# Shaping a nanobody against a Helicobacter DUF4333 protein

The target is a DUF4333 domain-containing protein from Helicobacter, and the binder is a 120-residue nanobody.

Target sequence: MKKLGAFVMSVVVTGMLSGCFDSTPSCDNKVITQHLNDVLTELYKNVATFSLSEYKTERVDDNAKKVTCQAKISVTAFGQTNTDILRYTAQNTGKDIEVEILDD

Starting nanobody: QVQLQESGGGLVQPGGSLRLSCAASGFFLSFPTQNWVRQAPEKGLEWVSAILLPSGFTYYKDSVKGRFTVSRDNAKNTLYLQMNSLKPEDAAQYYCAKASDESPFDFDYRGQGTQVTVSS

Computed backbone of the complex, before any changes:
Amino acid sequence: MKKLGAFVMSVVVTGMLSGCFDSTPSCDNKVITQHLNDVLTELYKNVATFSLSEYKTERVDDNAKKVTCQAKISVTAFGQTNTDILRYTAQNTGKDIEVEILDD
Amino acid sequence: QVQLQESGGGLVQPGGSLRLSCAASGFFLSFPTQNWVRQAPEKGLEWVSAILLPSGFTYYKDSVKGRFTVSRDNAKNTLYLQMNSLKPEDAAQYYCAKASDESPFDFDYRGQGTQVTVSS
């Protein structure tokens, strides 16, 4: 049984103007996946290690330029590894790509 | 700062069940780990279980796997430990705790604890 509080973490990506403002982002976009890695690295610090893989699109909202995504996450802590699905959203706000990890 | 209050302990027969609660204030449920630890007489602190954010993965000491379930309710700022199939060796003072940033088995914060007693 899993239950998480929602983490709303935004990364402002500036200086990447070409192509960033014209479409709904893909779930495996390198800017998005790097942001996920940075957030999780800072969160887990010395408590756990993790890996992300197998990115999938759950839902697309082209009007909002927002995609709901899944990724396989493996987390090793306390000498044990657990694997499950991490859900997140990515939204092109016109200036930035905003990423939010979902609690489900 | 952070205040933790454990409750739900008591006397139970072998094979019985108890549900422990850890009422938290402040930012305890925002830490990357929330832990249950226990201490039996003349023993040091023993790690029992943890839940890890944001994944919500749960981790258990081998001797309690399949019997204990850790969970949380963010709306109530509460961490829980459901203990089923209790054994005499589970008798201890139980604490909720935050691990240090340096080691998952060094604990910076804990409450006063709640006593679990298992006897016929």

The site on the target takes in helical residues Leu40, Leu43 and Tyr44, the loop from Lys45 to Ala48, and the strands from Val75 to Leu86, whose connecting loop carries Phe78. At the start, the binder's CDR2 reaches both helix and strands, while its Trp47, Ala50, Pro104 and Phe105 gather around target Phe78. Numbering is sequential along each chain and follows no antibody scheme.

All structures and outcomes here are computed predictions, untested by experiment. Each step mutates the incumbent, the best binder so far.

## 1. Phe57 to Tyr

Predicted binding by the Phe57 to Tyr variant trails that of the incumbent. In CDR2, Phe57 lies against target Val75, Asn82, Thr83 and Asp84. Tyrosine adds only a hydroxyl, which may be awkward to accommodate there, but the variant has no reliable pose to confirm this. Phe57 stays.

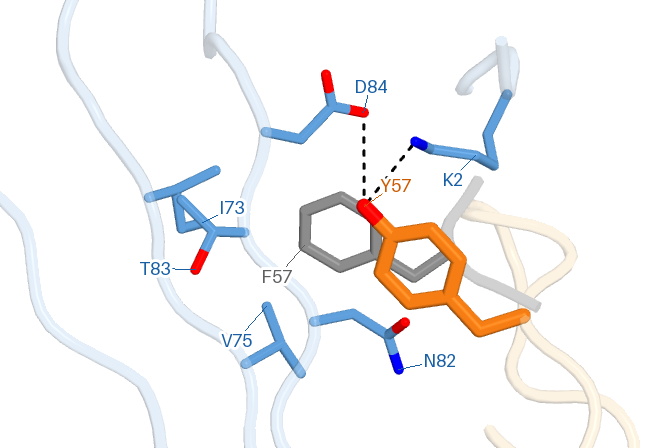
Phe57 to Tyr, with the old side chain gray, the new one orange, and target residues including Val75, Asn82 and Asp84 blue. In every panel, a dashed line is a polar contact in that particular model; the description keeps to bonds found in a majority of the models.

## 2. Pro32 to Ile and Tyr59 to Leu

Pro32 to Ile and Tyr59 to Leu together seem unfavorable to predicted binding. Pro32 in CDR1 touches target Leu43. Tyr59 in CDR2 hydrogen-bonds to the target's Val75 backbone and rests on its Ala77, Phe78, Gln80 and Asn82. The variant cannot be placed with confidence, and neither mutation can be blamed alone. Both are dropped.

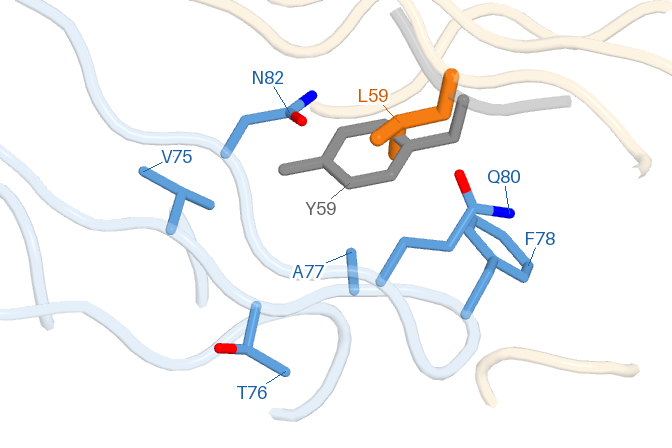
Tyr59 to Leu beside target Val75, Ala77, Phe78, Gln80 and Asn82.

## 3. Tyr59 to Ala

Modelled binding after Tyr59 to Ala is about the same. Alanine touches only target Phe78, giving up the hydrogen bond to Val75. Among other adjustments, binder Phe57 leaves target Asp84 and picks up Ala77 and Gln80, which may compensate for the missing ring. The incumbent keeps Tyr59.

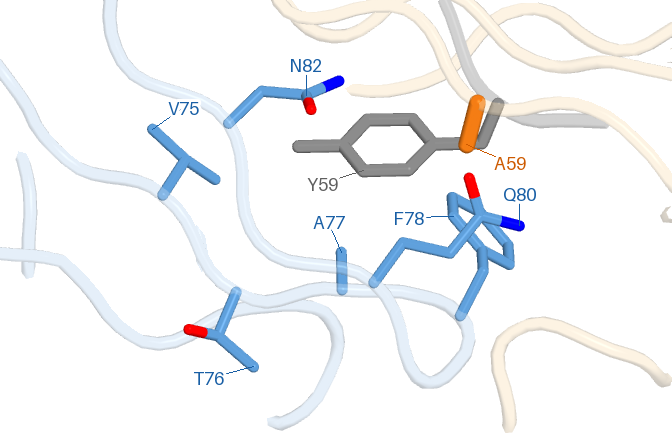
Tyr59 to Ala beside target Val75, Ala77, Phe78 and Gln80.

## 4. Phe105 to Tyr

This step evaluates Phe105 to Tyr, and the result is predicted to bind more tightly than the incumbent. Either ring at this CDR3 position sits against target Phe78, so the contacts do not explain the gain. Tyrosine may preserve the aromatic packing while offering water a more polar edge. Tyr105 is carried forward.

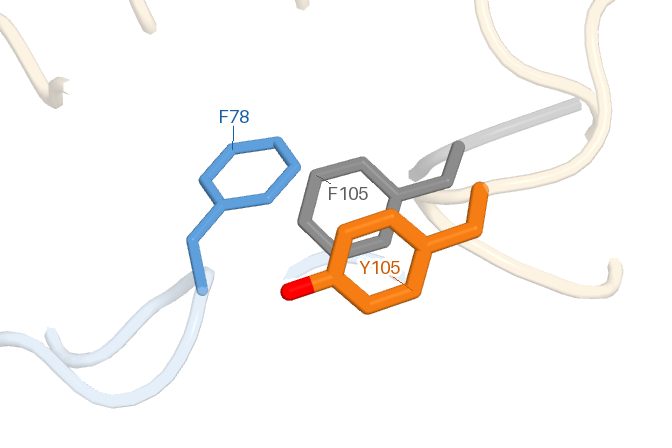
Phe105 to Tyr beside target Phe78.

## 5. Leu52 to Trp and Asp101 to Pro

With Leu52 to Trp and Asp101 to Pro, computed binding falls far behind the incumbent's. Leu52 in CDR2 only grazes target Ala48, Val75, Ala77 and Phe78. Asp101 in CDR3 forms a salt bridge with target Lys45 and a backbone hydrogen bond to Asn46. Tryptophan may crowd the interface, while proline removes both the charge and the backbone NH. No dependable pose emerges, the effects cannot be separated, and both mutations are discarded.

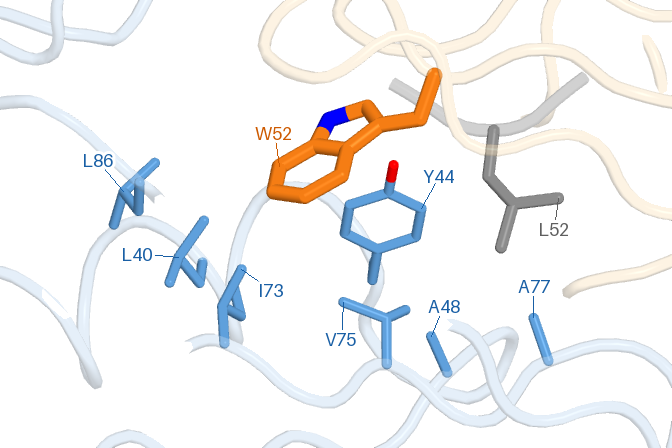
Leu52 to Trp among target Tyr44, Ala48, Val75 and Ala77.

## 6. Phe57 to Tyr

Phe57 to Tyr, placed in an incumbent that now carries Tyr105, again appears unfavorable to predicted binding. Phenylalanine's seat on target Val75 and Asn82 through Asp84 gives way to an uncertain pose. The change in CDR3 apparently does nothing to make the hydroxyl acceptable, and Phe57 remains.

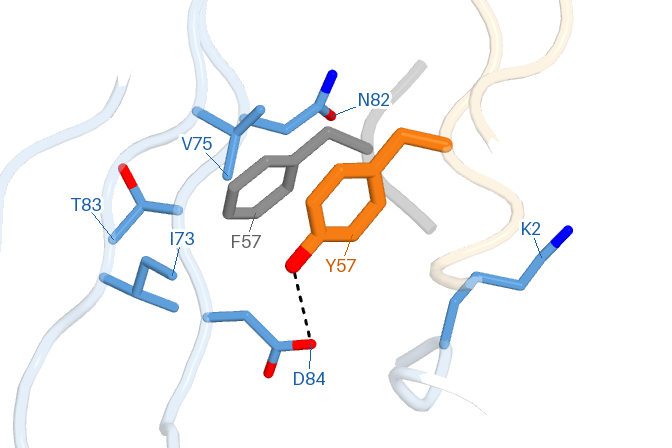
Phe57 to Tyr near target Val75, Asn82, Thr83 and Asp84.

## 7. Phe57 to Ser and Tyr59 to Ile

Binding after Phe57 to Ser and Tyr59 to Ile is expected to be about the same. Ser57 keeps contact with target Asn82 and hydrogen-bonds to Asp84. Ile59 covers target Ala77, Phe78 and Asn82 but lacks the bond to Val75. The pose shifts, bringing binder Leu52 onto target Val75 and breaking the salt bridge to target Lys45. Gains and losses may cancel, and neither mutation is kept.

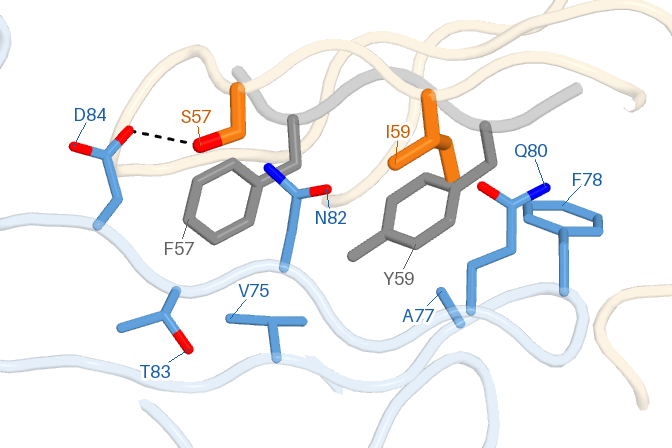
Phe57 to Ser and Tyr59 to Ile near target Ala77, Phe78, Asn82 and Asp84.

## 8. Phe57 to His

Here the mutation is Phe57 to His, and the prediction is a looser binder than the incumbent. Histidine retains target Asn82 and Asp84 but loses Val75 and Thr83. Despite new packing elsewhere, binder Thr58 and Tyr59 lose their hydrogen bonds to the target strands. Taken with tyrosine, this suggests that polar rings suit the position poorly. Phe57 stays.

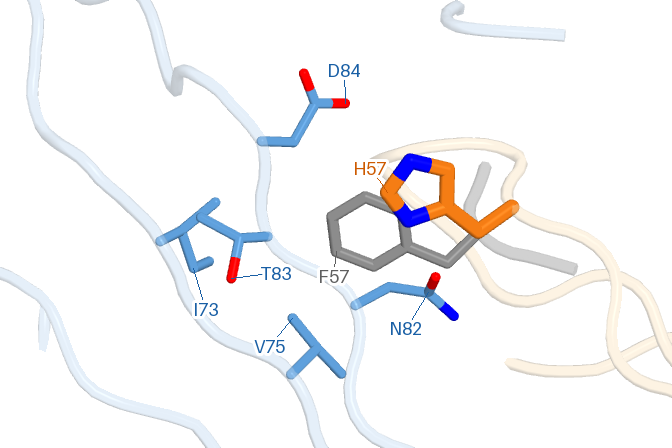
Phe57 to His near target Val75, Asn82 and Asp84.

## 9. Pro104 to Asp

Modelled binding by the Pro104 to Asp variant falls short of the incumbent's. This CDR3 proline nestles against target Val47 and Phe78, whereas aspartate finds no lasting contact. Binder Asp101 also loses its bonds to target Lys45 and Asn46. A carboxylate is probably too costly to bury on this nonpolar patch, and Pro104 is retained.

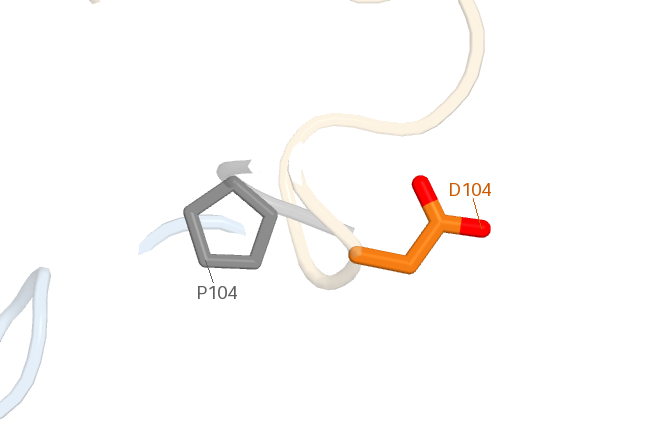
Pro104 to Asp, with the old binder laid onto the new pose and no target residue close enough to draw.

## 10. Thr33 to Trp and Tyr59 to Ser

Thr33 to Trp with Tyr59 to Ser seems strongly unfavorable to computed binding. Thr33 in CDR1 touches target Val47, and Tyr59 spans the target strands, but the variant has no trustworthy pose. Since alanine is tolerated at position 59, crowding by tryptophan is a plausible cause, though it is not tested alone. Both mutations are dropped.

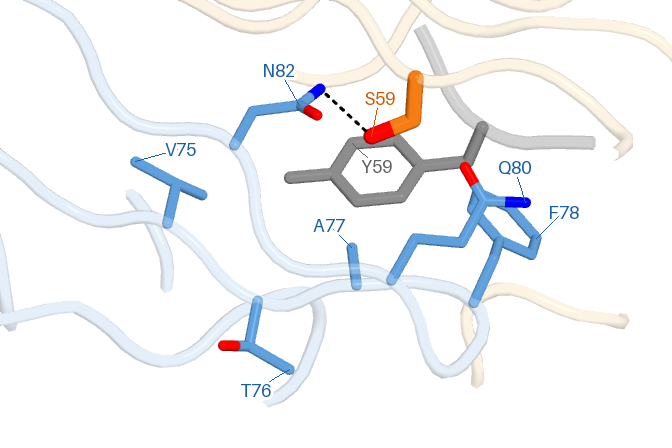
Tyr59 to Ser beside target Val75, Phe78, Gln80 and Asn82.

## 11. Glu102 to Asp

Predicted binding after Glu102 to Asp is essentially unchanged. Either acid at this CDR3 position merely brushes target Asn46, so shortening the side chain probably disturbs little. Glu102 stays.

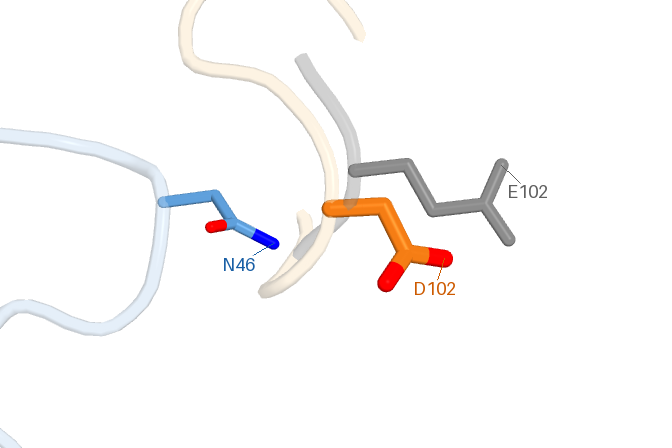
Glu102 to Asp near target Asn46.

## 12. Pro104 to Ala

This step tests Pro104 to Ala, which is modelled to bind about as tightly as the incumbent. Alanine preserves the contacts with target Val47 and Phe78 that aspartate loses. The position therefore seems to need a small nonpolar group more than proline's rigidity. The incumbent keeps Pro104.

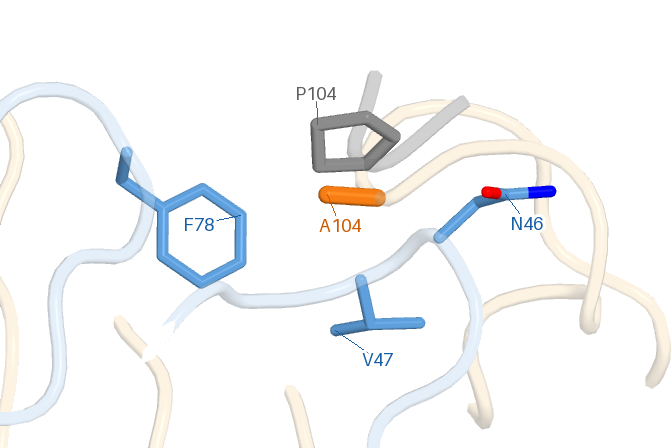
Pro104 to Ala beside target Asn46, Val47 and Phe78.

## 13. Leu53 to Arg

Predicted binding by the Leu53 to Arg variant surpasses that of the incumbent. This CDR2 residue keeps its backbone hydrogen bond to target Tyr44 and now reaches target Phe7, while binder Pro54 comes away from target Leu43 and Tyr44. Arginine's length may be the advantage, although the contacts are a trade. Arg53 is carried forward.

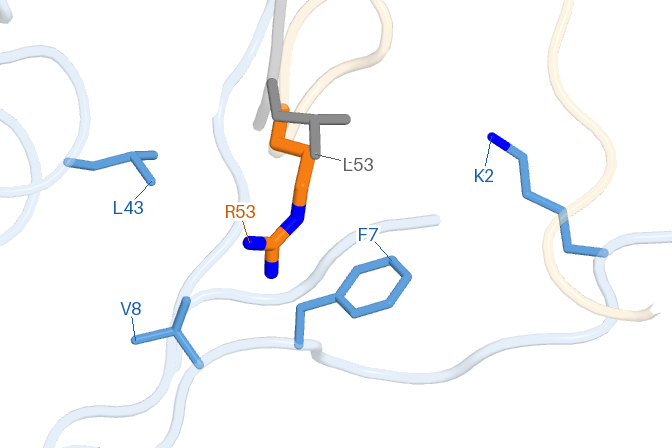
Leu53 to Arg near target Lys2, Phe7, Val8 and Leu43.

## 14. Tyr59 to Gln

Tyr59 to Gln, placed in the incumbent, appears to weaken modelled binding. Glutamine touches only target Gln80, losing Ala77, Phe78, Asn82 and the bond to Val75. Alanine and isoleucine also lack that bond in tolerated variants, yet both still touch Phe78, so nonpolar contact there may matter more. Tyr59 remains.

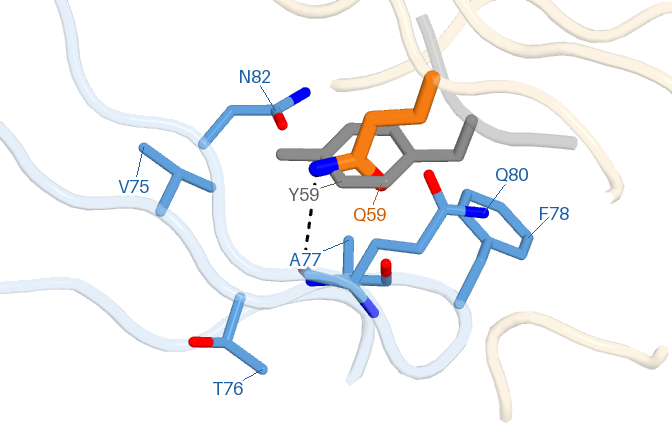
Tyr59 to Gln beside target Val75, Phe78 and Gln80.

## 15. Glu102 to Ile

Computed binding after Glu102 to Ile is much the same. Isoleucine, like glutamate, hardly meets target Asn46. Indifference to both shortening and loss of charge suggests a position on the fringe of the interface. The mutation is not kept.

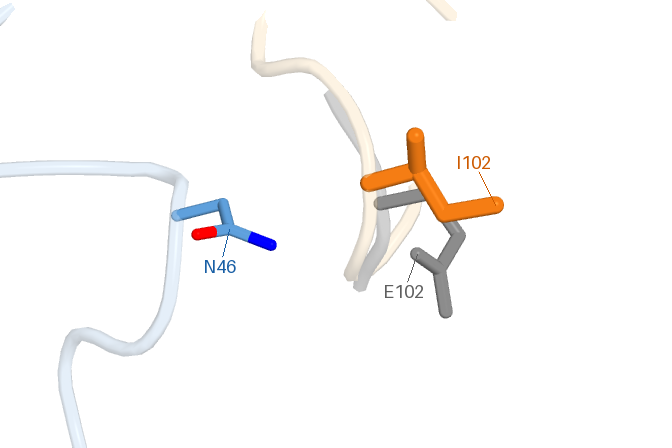
Glu102 to Ile near target Asn46.

## 16. Pro54 to Tyr

The mutation under evaluation is Pro54 to Tyr, and the variant is expected to bind more loosely than the incumbent. Pro54 in CDR2 now rests on target Ile101 and Asp103. Tyrosine keeps the former and adds target Leu40 and Leu43, but binder Asp101 loses its salt bridge with target Lys45. The bulky ring, or the loss of proline's constraint, may alter how the binder sits. Pro54 stays.

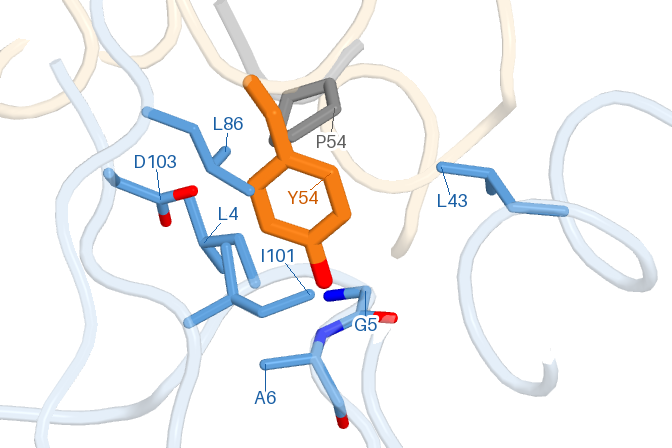
Pro54 to Tyr among target Leu43, Leu86, Ile101 and Asp103.

## 17. Arg53 to Thr

Computed binding by the Arg53 to Thr variant trails the incumbent's. Threonine only skims target Leu43 and Tyr44, losing both the Phe7 contact and the backbone hydrogen bond to Tyr44. Leucine and arginine each support that bond, so a short, beta-branched residue may position the loop less well. Arg53 is retained.

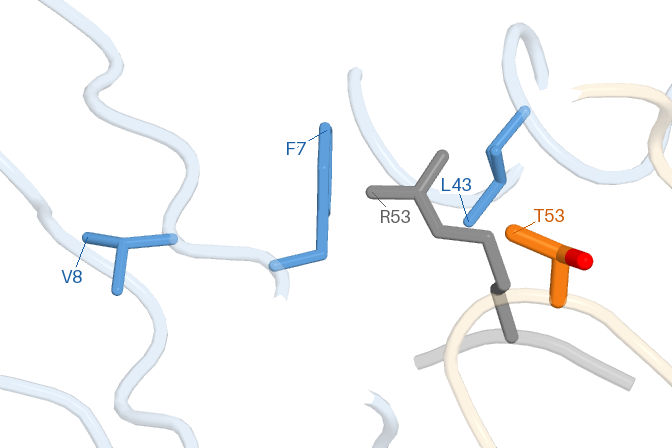
Arg53 to Thr near target Phe7, Val8 and Leu43.

## 18. Ser55 to Lys

Ser55 to Lys, placed in the incumbent, seems favorable to predicted binding. The CDR2 serine scarcely reaches target Leu86 and Asp103. Lysine lies along target Asp84, Ile85 and Leu86 and hydrogen-bonds to the Ile85 backbone. Its long chain probably bridges a gap, with a positive charge that suits the acidic surroundings. Lys55 is carried forward.

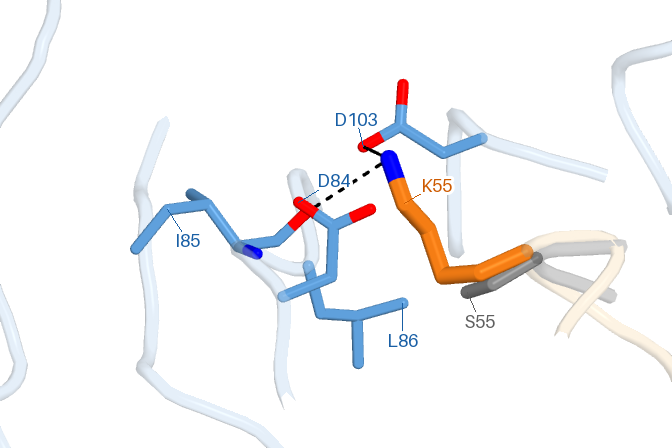
Ser55 to Lys beside target Asp84, Ile85, Leu86 and Asp103.

## 19. Phe57 to Leu and Ala99 to Ser

Binding after Phe57 to Leu and Ala99 to Ser is predicted to be stronger. Leu57 holds target Val75, Asn82 and Asp84 while releasing Ile73 and Thr83. In CDR3, Ala99 lightly touches target Val47, and serine adds only a glancing contact with Phe78. These contacts do not explain the gain, and neither mutation can be credited alone. Both are kept.

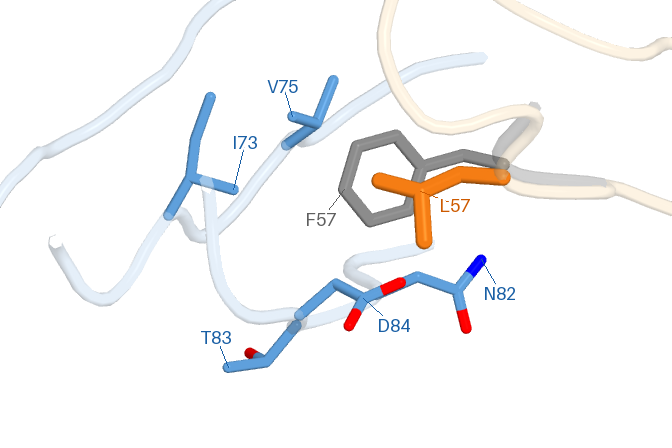
Phe57 to Leu near target Ile73, Val75, Asn82 and Asp84.

## The resulting design

The best design overall is: QVQLQESGGGLVQPGGSLRLSCAASGFFLSFPTQNWVRQAPEKGLEWVSAILRPKGLTYYKDSVKGRFTVSRDNAKNTLYLQMNSLKPEDAAQYYCAKSSDESPYDFDYRGQGTQVTVSS

It carries Leu53 to Arg, Ser55 to Lys, Phe57 to Leu, Ala99 to Ser and Phe105 to Tyr. Its predicted binding is far better than the starting design's, and its interface is modelled with confidence. In this complex, binder Arg53 lies against target Leu43 and forms a salt bridge with target Asp104, while binder Lys55 pairs with target Asp103.

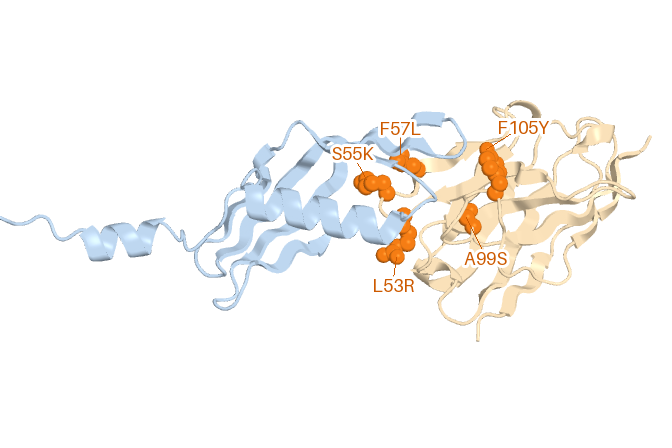
The whole final complex, with the target pale blue, the binder pale orange and side chains that differ from the start as orange spheres.

## What this target wants from a binder

The predictions favor a largely nonpolar cradle for target Phe78, built from binder Trp47, Ala50, Tyr59, Pro104 and Tyr105. Binder position 104 accepts proline or alanine, and position 105 does better with tyrosine than phenylalanine.

In CDR2, they favor long, positively charged residues at 53 and 55, within reach of target Asp103 and Asp104, with proline between them. Position 57 is well served by leucine or phenylalanine against target Val75, although serine is tolerated alongside Ile59. Position 59 can shrink, apparently provided it still touches target Phe78. Backbone hydrogen bonds complete the interface, linking binder Arg53, Thr58, Tyr60 and Asp101 to target Tyr44, Asn82, Gln80 and Asn46, respectively. Binder position 102 appears free to vary.

The predictions disfavor binders with tyrosine or histidine at 57, glutamine at 59, threonine at 53, tyrosine at 54 or aspartate at 104. Tryptophan at 33 or 52, proline at 101 and isoleucine at 32 also warrant caution, though each is seen only alongside a second mutation.